The target was a bacterial mRNA interferase.

Target sequence: MRPATAEPTGIRRGDVLWINCDPSVGVEPRKTRTCVVVSNDIANEFGAAITVVPTQAFSAERRSRSYMVDLRRPRSTLDEPRVANASMIMTYDRARVVSRAGRLHTDALRALDRALSLHLGLAPP

Starting minibinder sequence: ASIKEMLKVAEKAKDPDKREFFKLLFKKYGKSFSHLSKEELEFVVESDRGDRAVAEFKRMLKRGASDEEIDTLLYYAMLGALYDVKLWRKSQ

Every structure and binding outcome here came from computational prediction, and none was measured at the bench.

## Round 1: Y76T and L79I

We begin with Y76T and L79I, both in the binder's fifth helix. Tyr76 lay against the target's Ile42, Ala43, Phe46 and Gly47, while Leu79 only grazed its Ala48.

The prediction flagged a large loss of affinity, so the starting design remained the baseline. The variant could not be placed reliably on the target. Threonine probably covered too little of the surface that tyrosine had spanned, though either change could have contributed.

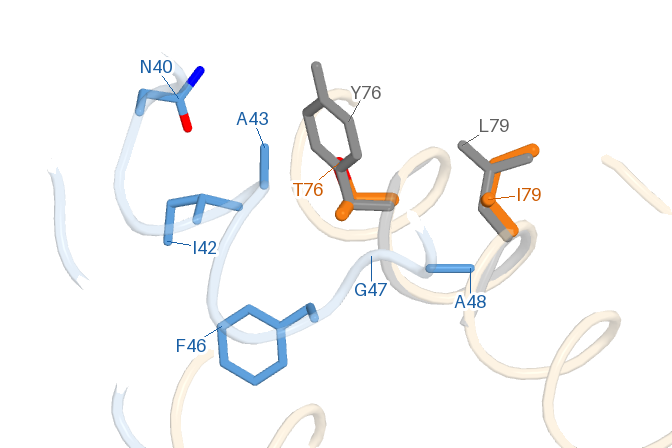
Y76T and L79I near the target's Ile42, Phe46 and Ala48, with old side chains in gray, new ones in orange and target residues in blue. Only one of the repeated predictions is pictured each time, with dashes for its possible hydrogen bonds; a bond that most other predictions lack is treated as absent in the text.

## Round 2: R52Y and Y76M

Next came R52Y and Y76M. Arg52, in the binder's fourth helix, formed a salt bridge with the target's Glu45, and Tyr76 covered the patch around Ile42 and Phe46.

This binder was predicted to fall far short of the baseline and was set aside. No trustworthy bound arrangement emerged. Tyrosine could not supply arginine's charge, and flexible methionine lacked a flat ring, so either loss might have mattered.

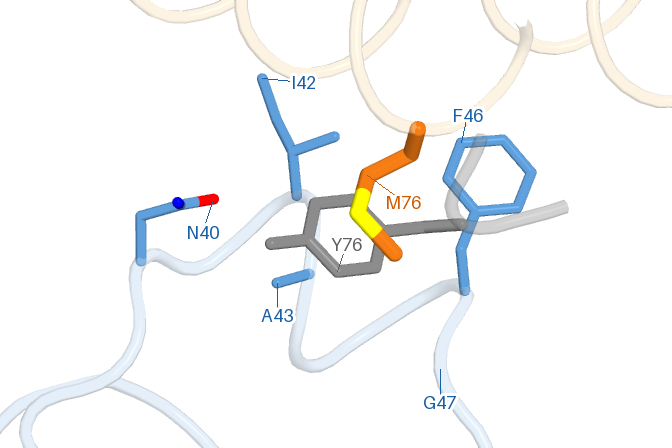
Y76M beside the target's Ile42, Ala43, Phe46 and Gly47.

## Round 3: E56Y and Y83K

This round combined E56Y and Y83K. The binder's Glu56, in helix four, rested on the target's Ile42 and Phe46. Tyr83, in helix five, touched the target's Ala48 and hydrogen-bonded to its Asp93.

Together, the changes were predicted to favor binding, and both entered the baseline. Tyr56 kept the same partners, plausibly suiting their nonpolar surfaces better than a charged glutamate had. Lys83 stayed against Ala48 and formed a salt bridge with Asp93. Both made chemical sense, but we could not divide the credit.

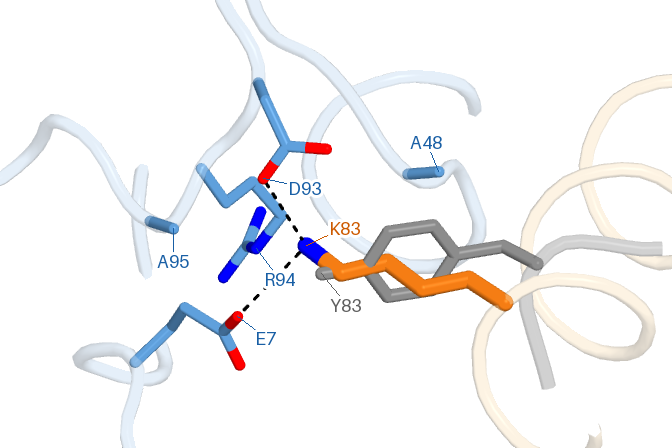
Y83K among the target's Glu7, Ala48, Asp93 and Arg94.

## Round 4: R49K

Now consider R49K, in the binder's fourth helix. Arg49 donated a hydrogen bond to the backbone of the target's Phe46.

The computed verdict was neutral for binding, and arginine stayed. Lys49 merely brushed the target's Glu45, Phe46 and Gly47, and the binder's Arg52 lost a hydrogen bond to the Glu45 backbone. Apparently those bonds were dispensable, at least with a positive side chain still at position 49.

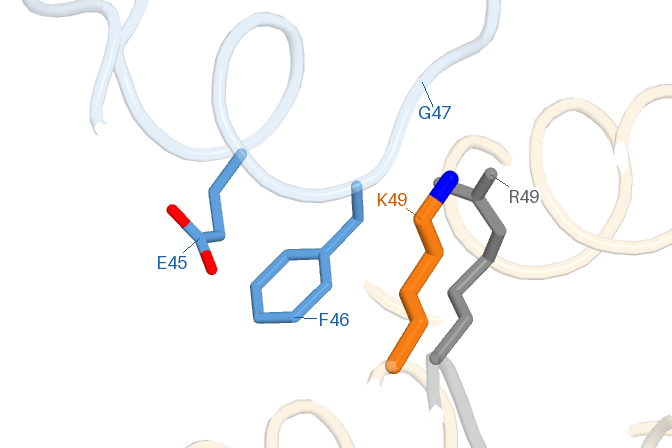
R49K next to the target's Glu45, Phe46 and Gly47.

## Round 5: R49E and A77R

Here R49E came with A77R. The binder's Arg49 bonded to the backbone of the target's Phe46, a residue that Ala77, in helix five, scarcely reached.

The pair was flagged for a steep drop in predicted affinity and was discarded. Neither new residue held a steady contact, and the binder shifted, pulling Ala53 off the target's Phe46, Tyr76 off Ile42 and Lys83 off Ala48. A negative charge near the target's Glu45, or a positive one beside its nonpolar Phe46, could have been responsible.

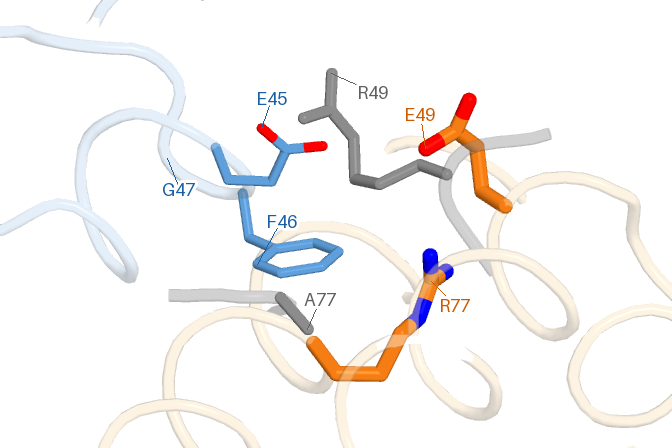
R49E and A77R with the target's Glu45, Phe46 and Gly47.

## Round 6: R49W and D51N

R49W and D51N both fell in the binder's fourth helix. Arg49 had its hydrogen bond to the target's Phe46 backbone, and Asp51 made glancing contact with the target's Arg2.

In the prediction, this variant trailed the baseline badly, and neither change was kept. Its position on the target was too uncertain to read contacts from. Tryptophan may have been too bulky, or the charge that lysine had preserved may have mattered, but D51N could not be cleared either.

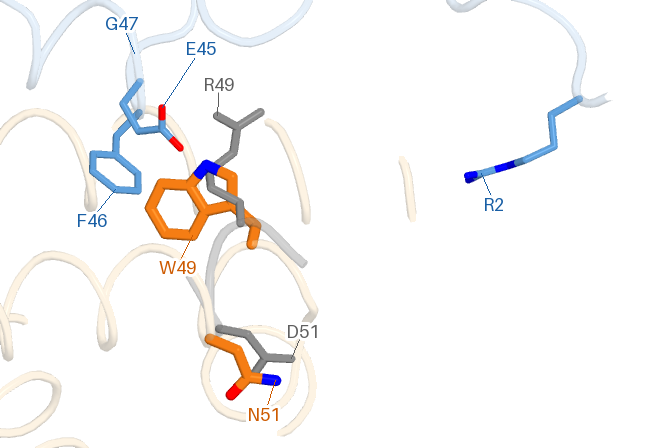
R49W and D51N near the target's Arg2, Glu45, Phe46 and Gly47.

## Round 7: E46G and L73F

Take E46G and L73F. The binder's Glu46, in helix three, shared a backbone hydrogen bond with the target's Arg2. Leu73, in helix five, pressed against the target's Phe46.

The combination strongly disfavored modelled binding, so the baseline stood. Gly46 had no lasting contact, while Phe73 still met Phe46. The binder's Thr72 came away from the target's Ile42, and Arg52 lost its bond to the Glu45 backbone. Glycine may have loosened its helix, or the larger ring may have crowded the interface.

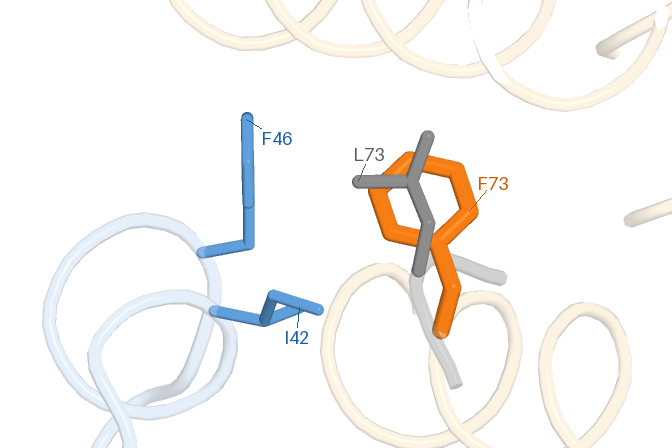
L73F beside the target's Ile42 and Phe46.

## Round 8: K83R

Then came K83R on its own. The binder's Lys83 lay against the target's Ala48 and paired with its Asp93.

The change was computed to stabilize binding and joined the baseline. Arg83 kept those contacts, packed against Asp93 and added a salt bridge to the target's Glu7. Its broad guanidinium group could engage both acids, which probably outweighed the nearby positive charge of the target's Arg94 and the loss of the binder's Arg52 bond to the Glu45 backbone.

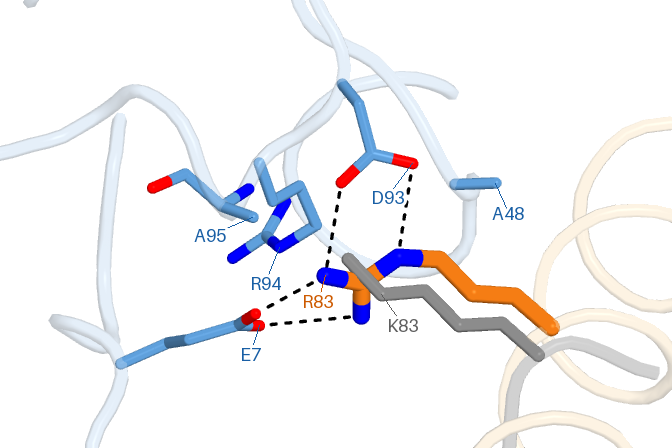
K83R among the target's Glu7, Ala48, Asp93 and Arg94.

## Round 9: F43W and A53F

F43W and A53F each enlarged a binder side chain. Phe43, in helix three, had no steady contact with the target, while Ala53, in helix four, sat against the target's Phe46.

The prediction flagged a loss of affinity, and both were dropped. Trp43 also stayed clear of the target, and Phe53 still touched Phe46. The contacts did not explain the decline, though either larger ring might have strained the packing around it.

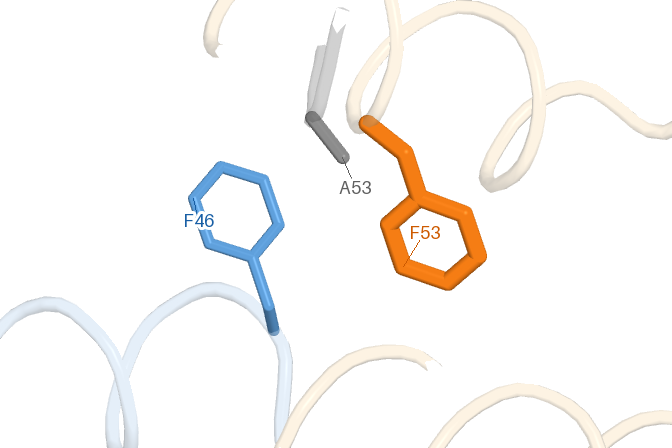
A53F next to the target's Phe46.

## Round 10: E46A and Y76T

This round paired E46A with Y76T. The binder's Glu46 had its backbone hydrogen bond with the target's Arg2, and Tyr76 spanned the target's Ile42, Ala43, Phe46 and Gly47.

The variant was predicted to bind far less well than the baseline, which we kept. Ala46 made no steady contact, and Thr76 reached Ile42, Ala43 and Phe46 but not Gly47. Each replacement of Tyr76 had accompanied a large decline, suggesting that the ring's reach mattered, although it was never changed alone.

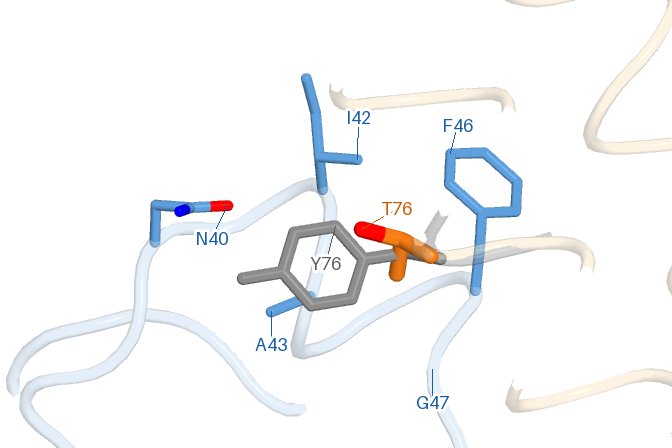
Y76T beside the target's Ile42, Ala43, Phe46 and Gly47.

## Round 11: R83L

With R83L we return to the binder's Arg83, which bridged the target's Glu7 and Asp93, packed against Ala48 and lay close to Arg94.

Leucine weighed heavily against predicted binding and was not retained. It still touched Ala48, but both salt bridges disappeared. As a lone change, it was good evidence that nonpolar contact here could not replace charge pairing, even with the like-charge encounter with Arg94 removed.

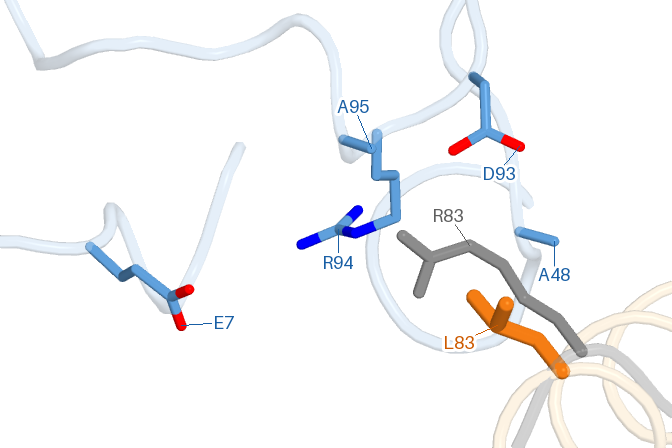
R83L among the target's Glu7, Ala48, Asp93 and Arg94.

## Round 12: L73A

Next was L73A, at the binder leucine that leaned on the target's Phe46.

The computed verdict was strongly destabilizing for binding, so leucine stayed. Ala73 still touched Phe46, but its surroundings rearranged. The binder's Phe21 now met Phe46, Tyr56 met the target's Glu45, and Arg52 lost its salt bridge to Glu45. The binder's Arg59 also approached the target's like-charged Arg12. Leucine probably filled a space that alanine left open and that phenylalanine, earlier, may have overfilled.

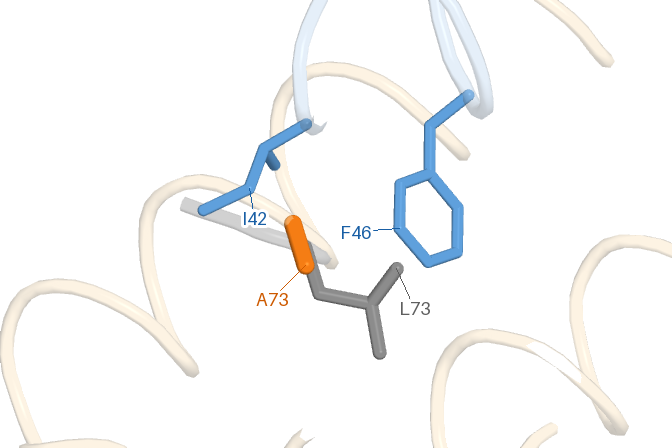
L73A beside the target's Ile42 and Phe46.

## Round 13: D48E

D48E lengthened an acidic side chain in the binder's fourth helix, where Asp48 formed a salt bridge with the target's Arg2.

The prediction flagged no real difference in affinity, and the baseline kept aspartate. Glu48 only skimmed Arg2. Since the bridge vanished without a clear cost, this link near the start of the target's chain probably contributed little.

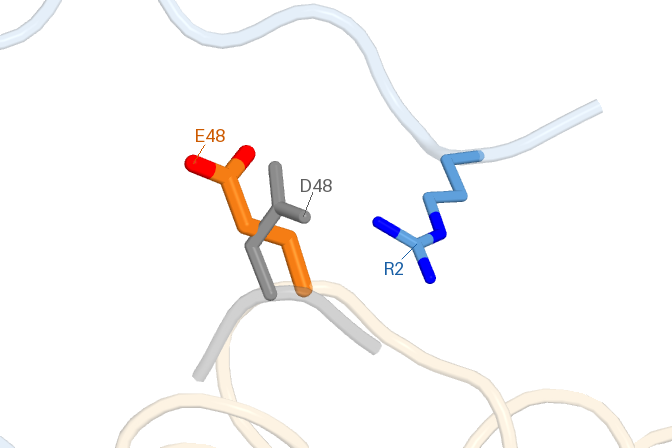
D48E near the target's Arg2.

## Round 14: A77F

Now take A77F, in the binder's fifth helix, where Ala77 had only marginal contact with the target's Phe46.

This binder outperformed the baseline in predicted binding and replaced it. Yet Phe77 also barely reached Phe46, so the contacts did not account for the gain. The ring may have supported the binder's own packing, a role poorly suited to the charged arginine tried earlier, but that was conjecture.

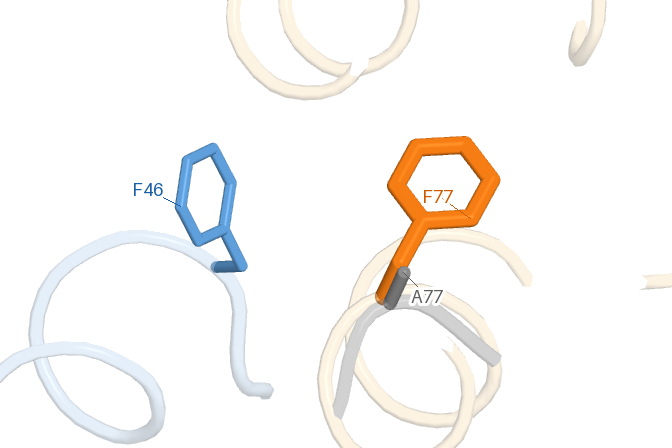
A77F next to the target's Phe46.

## Round 15: R83K

R83K put lysine back at the binder's position 83, where arginine paired with the target's Glu7 and Asp93 and lay against Ala48.

The change disfavored modelled binding, and arginine was retained. Lys83 held on to Ala48 and the Asp93 salt bridge but missed Glu7. This mirrored round 8, supporting the idea that engaging both acids gave arginine its advantage.

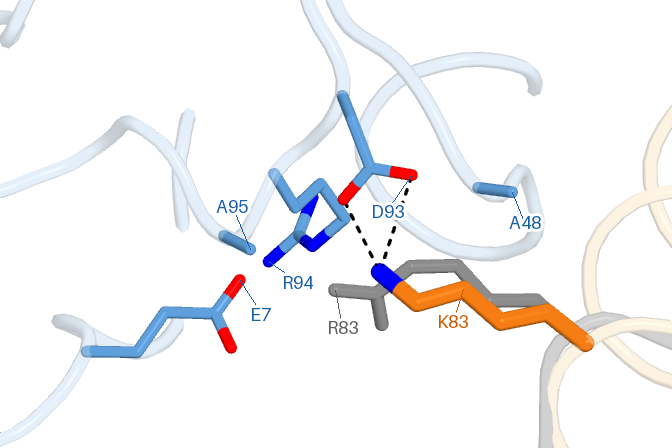
R83K among the target's Glu7, Ala48, Asp93 and Arg94.

## Round 16: E46W

Consider E46W, in the binder's third helix. In this baseline, Glu46 no longer kept a steady contact with the target.

The computed effect on binding was neutral, so glutamate remained. Trp46 found no regular partner either. That tolerance hinted that the changes at positions 73 and 76 had driven the losses in rounds 7 and 10, though glycine and alanine need not have behaved like tryptophan.

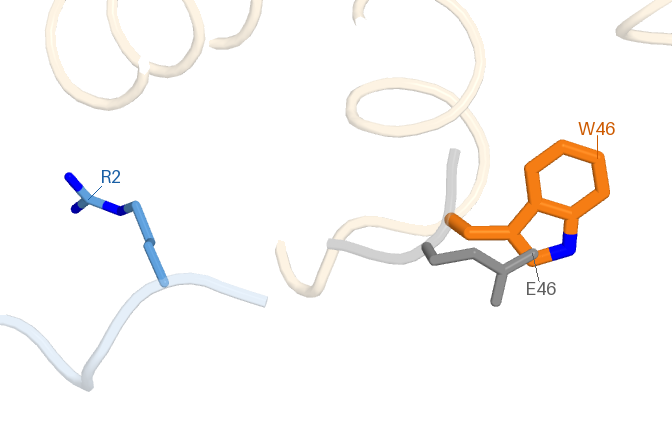
E46W shown with the target's Arg2.

## Round 17: D48Q and R83F

Here D48Q accompanied R83F. The binder's Asp48 by now had no stable target contact, while Arg83 bridged the target's Glu7 and Asp93 and touched Ala48.

The prediction flagged a large affinity loss, leaving the baseline unchanged. Gln48 made no steady contact, and Phe83 kept only Ala48. The resemblance to R83L pointed to the missing salt bridges, although D48Q may have contributed.

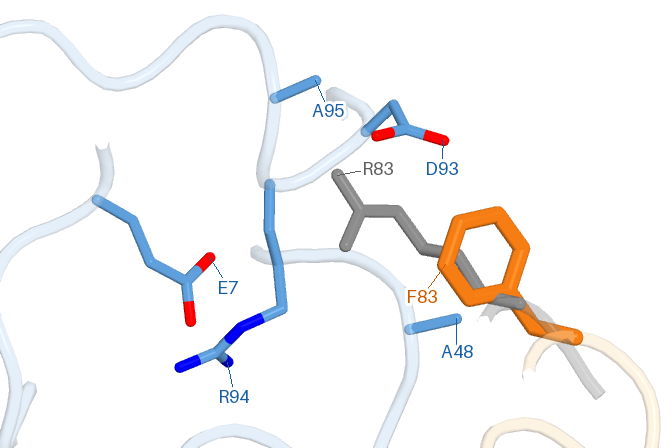
R83F among the target's Glu7, Ala48, Asp93 and Arg94.

## What the target asked of a binder

The best design was the baseline from round 14, carrying E56Y, A77F and Y83R relative to the start. It was predicted to bind far better than the starting design, with a confidently modelled interface.

Final sequence: ASIKEMLKVAEKAKDPDKREFFKLLFKKYGKSFSHLSKEELEFVVESDRGDRAVAYFKRMLKRGASDEEIDTLLYYFMLGALRDVKLWRKSQ

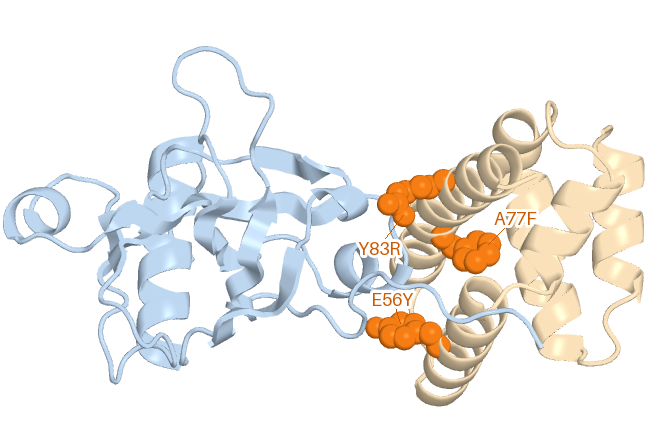
The whole final complex, with the target in pale blue, the binder in pale orange and side chains that differ from the start as orange spheres.

So what did the predictions favor? First, they favored close nonpolar packing around the target's helical Ile42, Ala43 and Phe46. The binder supplied it with Ala53, Tyr56, Thr72, Leu73 and Tyr76. Leucine at 73 had direct support, while the case for a small residue at 53 and aromatic rings at 56 and 76 rested on paired changes. Phenylalanine at 77 helped for reasons the contacts left open.

Second, they favored positive charge facing the target's acids. At binder position 83, arginine reached both Glu7 and Asp93 and did better than lysine. The binder's Arg52 paired with the target's Glu45, though it was never tested alone, and position 49 accepted arginine or lysine. Binder contacts with the target's Arg2 appeared to matter little.

Above all, the predictions argued against a nonpolar residue at 83 and against shrinking Leu73. Less directly, they also warned against giving up the Tyr76 ring or the positive charges at 49 and 52.